A phenylalanine on a β-strand, flanked by aliphatic side chains, marked the binding site on this target, a YlxR domain-containing protein from Candidatus Cloacimonadota. The binder was a 125-residue nanobody. All structures and outcomes were computed, and none was checked by experiment.

Target sequence: MVNKNSHADHLPERTCVICRKKMEKEALIRFVVLDNEIVFDLQKKIASRGFYVCNNNLCVEKLDKWIRKHKKQ

Starting nanobody: QVQLVESGGGLVQAGGSLRLSCAASGFTDDNYVVAWFRRAPGKEREFVAAIFWSIGIHYYADSVKGRFTISRDHAKNTVSLQMNSLRPEDTAVYYCAADTIYRYGRYREEYYDYWGQGTRVTVSA

Predicted complex (target, then binder):
């Protein structure tokens, strides 16, 4: 009998909206889109739909382009 | 009561380097953005660089990208601006400013609630 849930409960993963790599949630920055602006939600206090991006400038720099595409959807 | 105190300004020759520091205190949590703005003689204050205190994400005005580096030191509660390859057009009073951390790409001074007194940088030809 294999316990398939034991690892997932301790190491949640999310996907970066830019590079699309899946990694541990702690390696990502949660953000929300409010008033057509990206708002980083570091303490996870904002009850809006959350998105995630790598905590590095390579991915974060592309969020301006990403929000224009997200806005059109 | 948030306080921001700039230091490190001075006179330097073109092509030289200078490091500015901003001592920050009085924040209730670590969710804030520290930015540098500058005001050249006869001009309006303009954005230079910003860094998110807790996560280290940073960005620059196009005019300084590749020459200036913003960084933070959690142990000293400081944000620094390393200015390399300085030009006479970099001559200005440099201001440290802070905003509550929530919005990426805040380039306009009206979004920043807290300001230091400024430190003068003069770049001679």
């Amino acid at each position: 009998m294999v316990n398939k849930n034991s690892h997932a409960d301790h190491l949640p993963e999310r996907t970066c909206v830019i590079c699309r790599k899946k990694m541990e949630k702690e390696a990502l920055i949660r953000f929300v889109v409010l008033d057509n602006e990206i708002v980083f939600d570091l303490q996870k206090k904002i009850a809006s739909r959350g998105f995630y991006v790598c905590n590095n400038n390579l991915c974060v720099e592309k969020l301006d382009k990403w929000i224009r595409k997200h806005k059109k959807q | 009561q948030v306080q921001l105190v700039e230091s490190g300004g001075g006179l330097v020759q073109a092509g030289g380097s200078l490091r500015l520091s901003c001592a920050a205190s009085g924040f209730t949590d670590d969710n804030y953005v520290v930015a540098w703005f500058r005001r050249a003689p006869g001009k309006e204050r303009e954005f230079v660089a910003a860094i998110f205190w807790s996560i280290g994400i940073h960005y620059y005005a196009d005019s300084v990208k590749g020459r200036f580096t913003i960084s933070r030191d959690h142990a000293k509660n400081t944000v620094s601006l390393q200015m390399n390859s300085l030009r006479p057009e970099d001559t200005a009073v440099y201001y440290c400013a802070a905003d509550t951390i929530y919005r990426y790409g805040r380039y306009r001074e009206e979004y920043y609630d807290y300001w230091g007194q400024g430190t003068r940088v003069t770049v001679s030809a």

Numbering ran sequentially along each chain, without an antibody scheme. In the starting model, the nanobody's CDR3 formed backbone hydrogen bonds with target Ile38 and that phenylalanine, Phe40, while CDR2 covered the neighbouring surface. Each mutant was built on and compared with the current lead, initially this design.

The first mutant carried Ile101→Val in CDR3, where isoleucine had only grazed target Phe40. The predicted outcome for target engagement was no change. Valine merely brushed target Val39, suggesting that neither side chain contributed much.

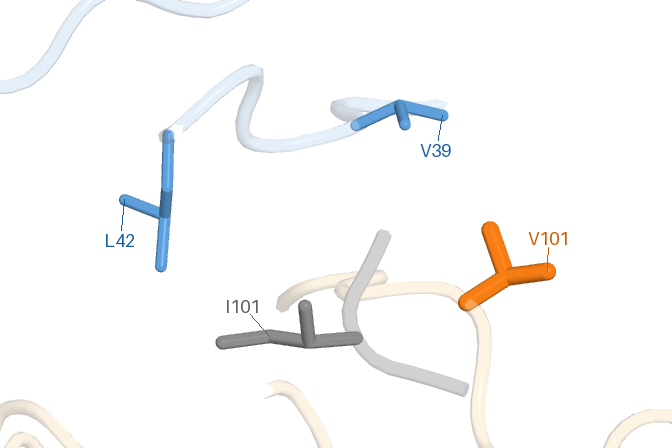
Ile101→Val is shown near target Val39 and Leu42, with the old side chain gray, the new one orange and target residues blue. Dashes in these pictures mark polar contacts in a single prediction; the text follows the consensus of the predictions, so the two can differ.

Arg103→Trp replaced an arginine that skimmed target Glu37, Ile38 and Val39. Once it was introduced, the modelled binder became neither tighter nor weaker. Tryptophan lay against target Leu34, Glu37 and Val39, so extra contact alone was apparently insufficient.

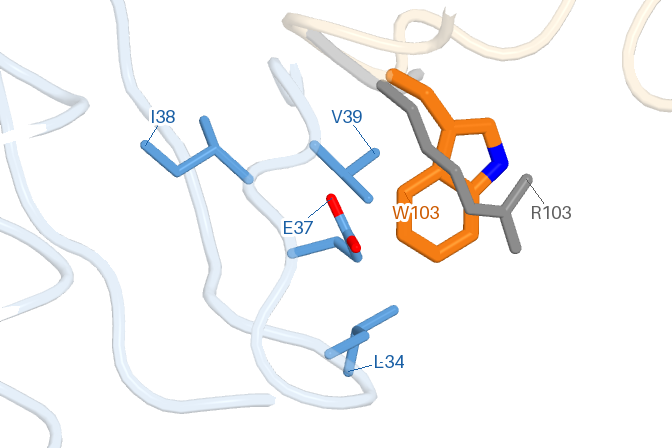
Arg103→Trp is shown with target Leu34, Glu37, Ile38 and Val39.

Tyr102→Phe removed a hydroxyl from a residue whose backbone paired with that of target Phe40. Upon this swap, the complex was predicted to form as readily as before. Phenylalanine kept the bond and leaned on target Phe40 and Leu42, without evident benefit.

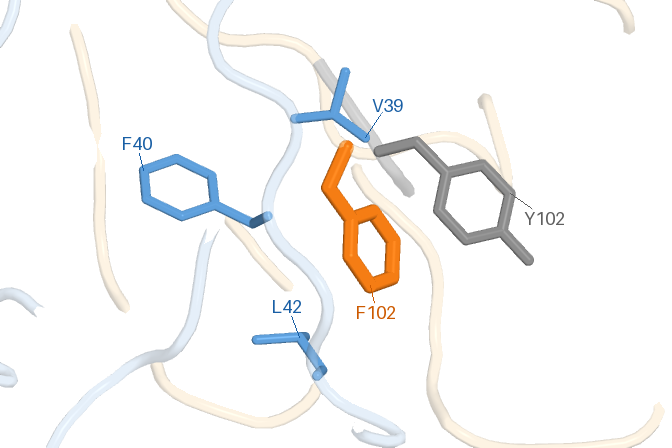
Tyr102→Phe is shown with target Val39, Phe40 and Leu42.

Tyr102→Ile and Tyr104→Ala came together. Their backbones had bonded to target Phe40 and Ile38, respectively, and binder Tyr104 had also touched target Ile38, Phe40 and Val60. Estimated affinity was close to the current lead's. Both bonds survived; isoleucine reached target Phe40 and Leu42, while alanine lost Val60. A gain may have offset a loss.

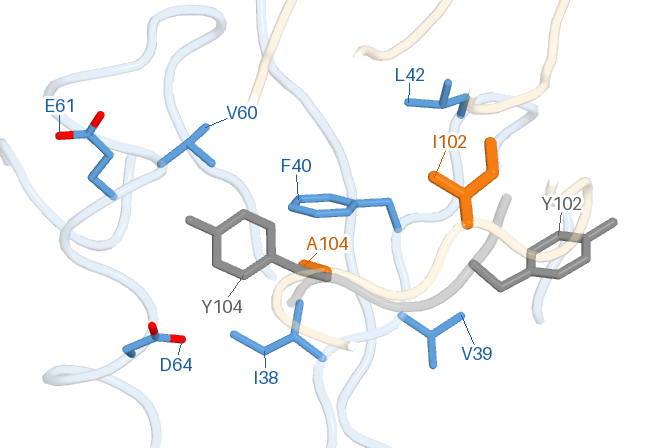
Tyr102→Ile and Tyr104→Ala are shown with target residues including Ile38, Phe40, Leu42 and Val60.

Phe52→Tyr added a hydroxyl to a CDR2 ring resting on target Phe40. The mutant was predicted to rank alongside the current lead. Tyrosine preserved that contact, probably because the ring was what mattered.

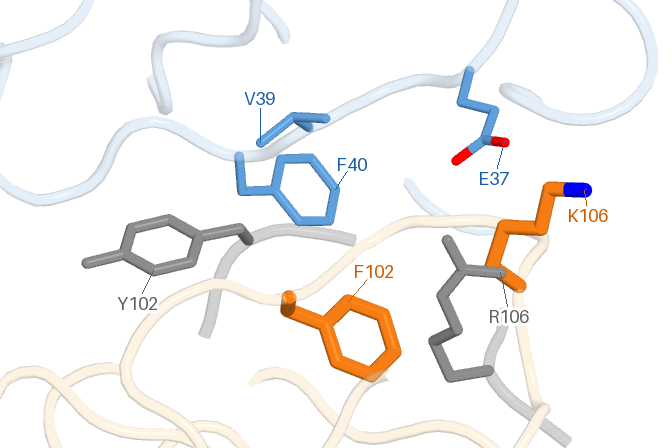
Tyr102→Phe and Arg106→Lys, the pair tried just before Phe52→Tyr, are shown with target Glu37, Val39 and Phe40.

That order needs correcting: before Phe52→Tyr came a mutant combining Tyr102→Phe, at the backbone link to target Phe40, with Arg106→Lys, at a salt bridge to target Glu37. Its modelled interaction was unaffected. The link and bridge both persisted, the latter presumably because lysine kept the positive charge. Neither mutant displaced the starting design.

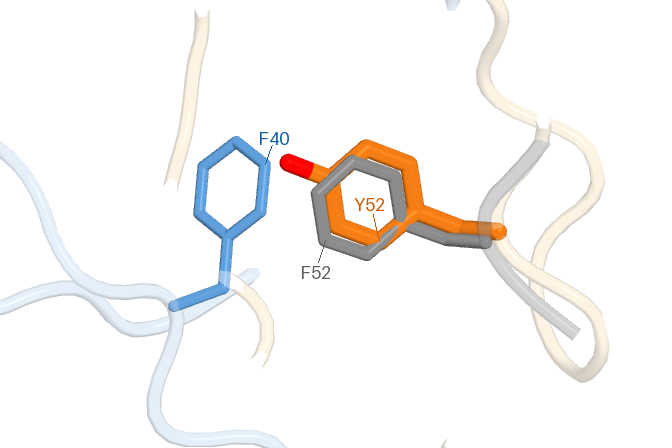
Phe52→Tyr is shown with target Phe40.

Phe52→Thr and Arg106→Glu changed both the ring against target Phe40 and the partner of target Glu37. The predicted outcome for engagement was a loss. No reliable bound arrangement emerged. Lost aromatic packing or repulsion between glutamates could have been responsible, but the two were not separated.

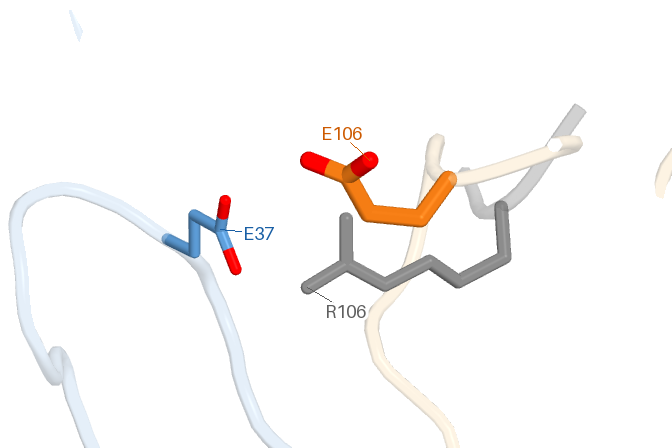
Arg106→Glu is shown with target Glu37.

Tyr102→Leu placed an aliphatic side chain at the backbone link to target Phe40. Once it was introduced, the nanobody became a tighter binder in the prediction, and this mutant became the current lead. Leucine kept the bond and nestled against target Phe40 and Leu42. Phenylalanine had reached the same partners without a gain, so leucine's shape probably fitted better.

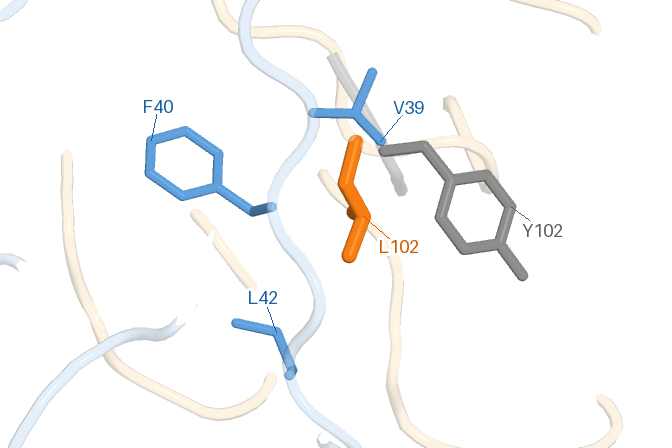
Tyr102→Leu is shown with target Val39, Phe40 and Leu42.

Ile55→Ser altered a CDR2 residue lying against target Ile29 and Leu42. Upon this swap, the complex was predicted to form far less readily. The nanobody could not be placed with confidence, plausibly because small, polar serine left that hydrophobic patch uncovered.

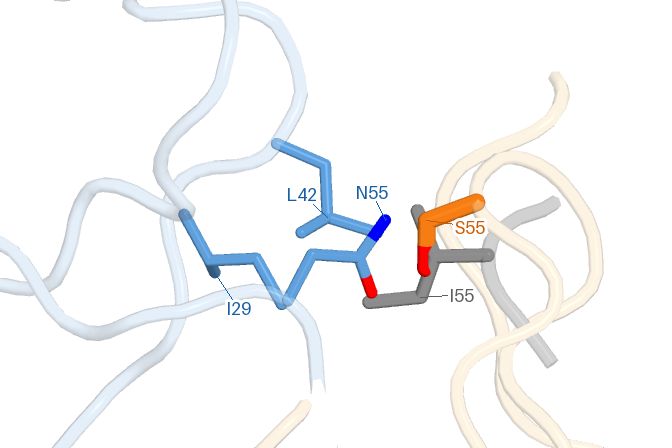
Ile55→Ser is shown with target Ile29, Leu42 and Asn55.

Tyr104→Phe came next. In the current lead, this tyrosine touched target Ile38, Phe40, Val60, Leu63 and Asp64, and hydrogen-bonded to the target backbone at Ile38, Val60 and Glu61. Estimated affinity stayed close to the current lead's. Phenylalanine retained the packing and the Ile38 bond, suggesting that the hydroxyl's bonds were dispensable.

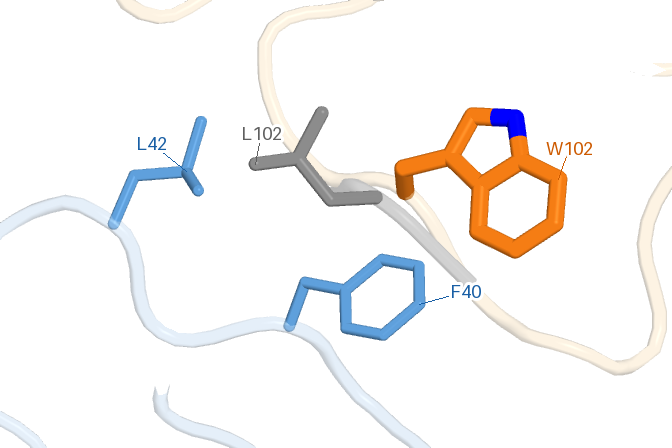
Leu102→Trp, the swap tried just before Tyr104→Phe, is shown with target Phe40 and Leu42.

Immediately before that mutant, Leu102→Trp had enlarged the side chain against target Phe40 and Leu42. It was predicted to rank below the current lead. Tryptophan held on to target Phe40 but lost Leu42, perhaps being too bulky to settle against both.

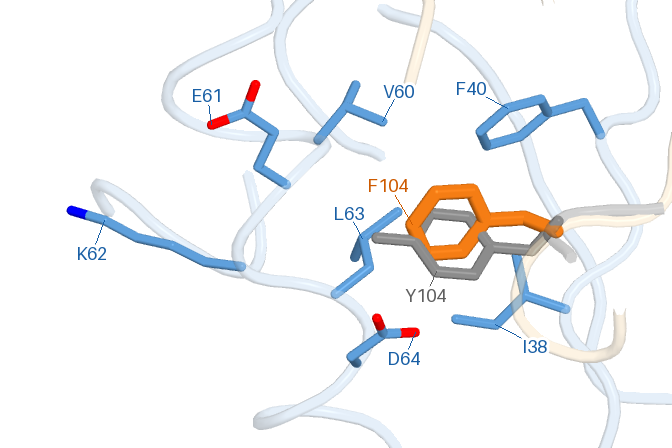
Tyr104→Phe is shown with target residues including Ile38, Phe40, Val60 and Glu61.

Leu102→Tyr was paired with Arg106→Ile. The leucine had contacted target Phe40 and Leu42, while the arginine had no stable partner in this lead. The modelled interaction suffered. Tyrosine lost target Leu42, and isoleucine found no lasting contact. Undoing the earlier leucine gain could explain the result, although a cost from isoleucine was not excluded.

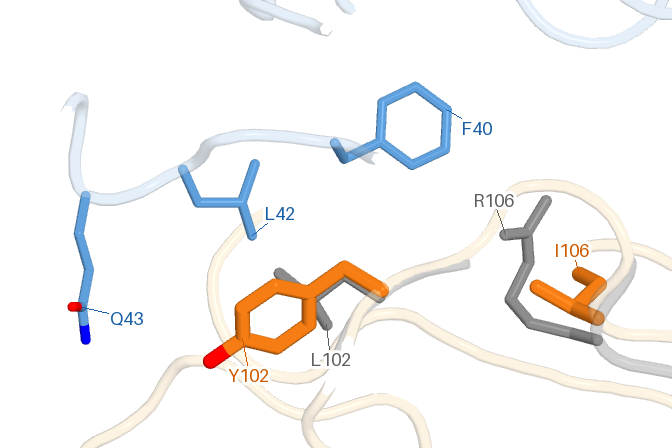
Leu102→Tyr and Arg106→Ile are shown with target Phe40, Leu42 and Gln43.

Arg103→Tyr replaced the arginine that lightly brushed target Glu37, Ile38 and Val39. The predicted outcome for engagement was an improvement, and the swap was carried forward. Tyrosine rested on target Glu37 and Val39. Elsewhere, binder Asp29 gained a hydrogen bond to target Gln43, binder Ile55 reached target Phe40, and binder Arg106 regained its salt bridge, though binder Tyr104 lost some contacts. Since tryptophan had not helped in the starting design, ring size or the neighbouring leucine may have mattered.

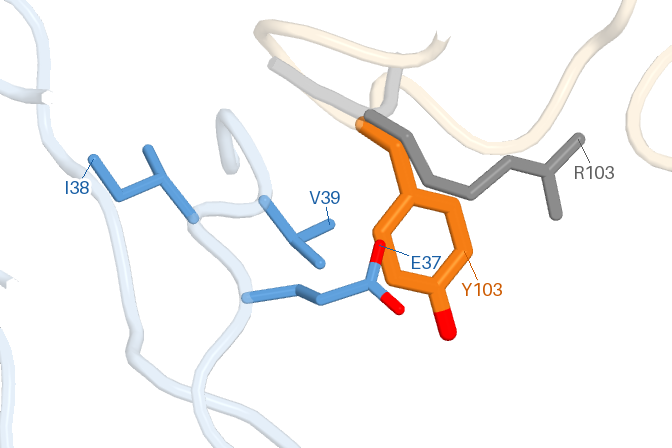
Arg103→Tyr is shown with target Glu37, Ile38 and Val39.

Tyr107→Leu changed a CDR3 residue with no persistent target contact. Once it was introduced, the modelled binder became far weaker. Leucine also lacked a steady partner, and binder Ile55 lost target Phe40. The contacts hardly explained so large a drop; the tyrosine may have supported the loop's shape.

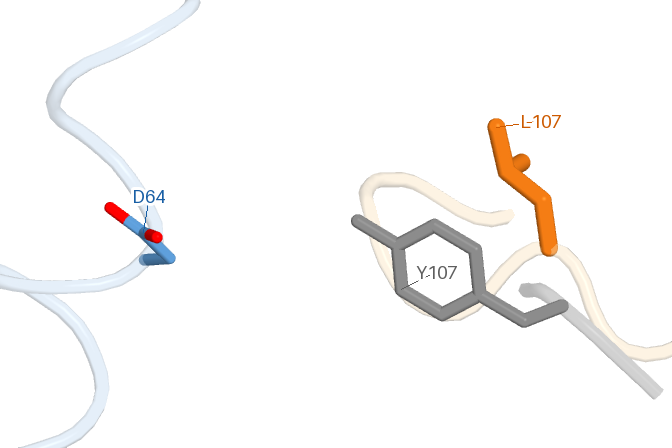
Tyr107→Leu is shown with target Asp64.

Asp29→Gly in CDR1 and Arg106→Lys changed the residues that hydrogen-bonded to target Gln43 and salt-bridged to target Glu37. Upon these swaps, the complex was expected to form less readily. Both links disappeared, although lysine still touched target Glu37 and binder Tyr111 gained a hydrogen bond to it. Lysine had been tolerated earlier, which hinted at glycine as the cause, but neither swap was isolated.

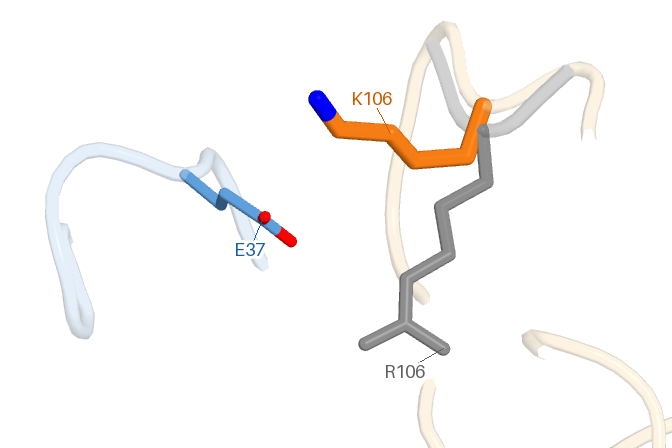
Arg106→Lys is shown with target Glu37.

Gly56→Asn and His58→Tyr altered CDR2 beside target Asn57, which glycine had grazed and histidine had engaged through packing and a backbone hydrogen bond. Estimated affinity was higher than the current lead's, and both swaps were kept. The new asparagine added packing and a backbone hydrogen bond with target Asn55, while tyrosine preserved histidine's contacts. The added polar contact was a plausible reason, but the gain belonged to the pair.

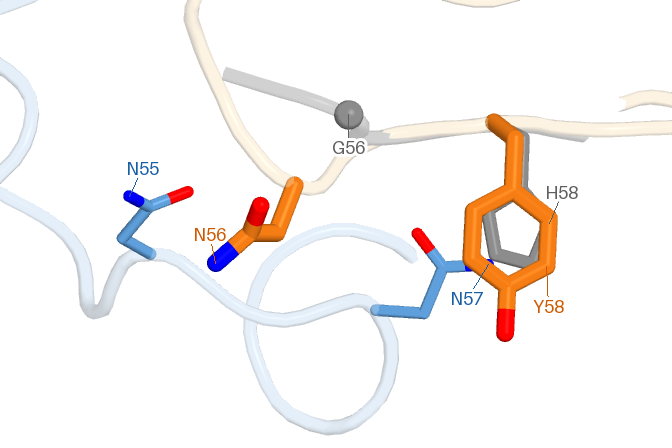
Gly56→Asn and His58→Tyr are shown with target Asn55 and Asn57.

The best design overall thus carried Gly56→Asn, His58→Tyr, Tyr102→Leu and Arg103→Tyr. It was predicted to bind far better than the start, with a confidently modelled interface.

Final nanobody: QVQLVESGGGLVQAGGSLRLSCAASGFTDDNYVVAWFRRAPGKEREFVAAIFWSINIYYYADSVKGRFTISRDHAKNTVSLQMNSLRPEDTAVYYCAADTILYYGRYREEYYDYWGQGTRVTVSA

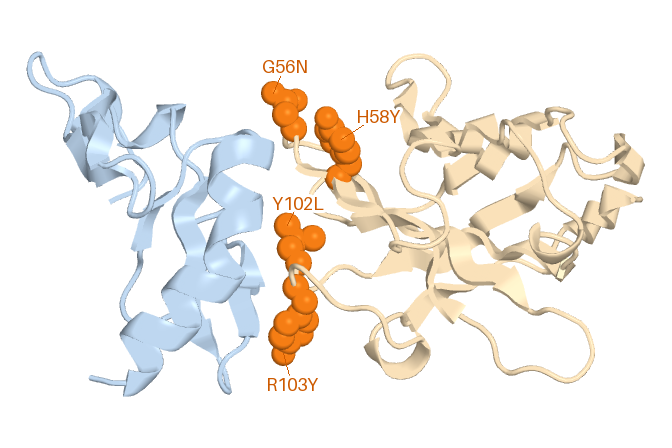
The whole final complex is shown with the target pale blue, the binder pale orange and side chains differing from the start as orange spheres.

For this target, the predictions favored a CDR3 whose backbone at positions 102 and 104 paired with target Phe40 and Ile38. Leucine suited binder position 102 and tyrosine position 103, whereas position 104 did not need its hydroxyl. They also favored hydrophobic cover over target Ile29, Phe40 and Leu42, supplied by an aromatic ring at binder position 52 and isoleucines at 55 and 57. Around this core, the preferred design set binder Asp29 against target Gln43, binder Arg106 against target Glu37, and binder Asn56 and Tyr58 against target Asn55 and Asn57.

The predictions disfavored serine at binder position 55, tyrosine or tryptophan in place of Leu102, and leucine in place of Tyr107, despite that tyrosine's lack of steady target contact. They also argued against two binder combinations: losing the ring at 52 while reversing the charge at 106, and glycine at 29 together with lysine at 106.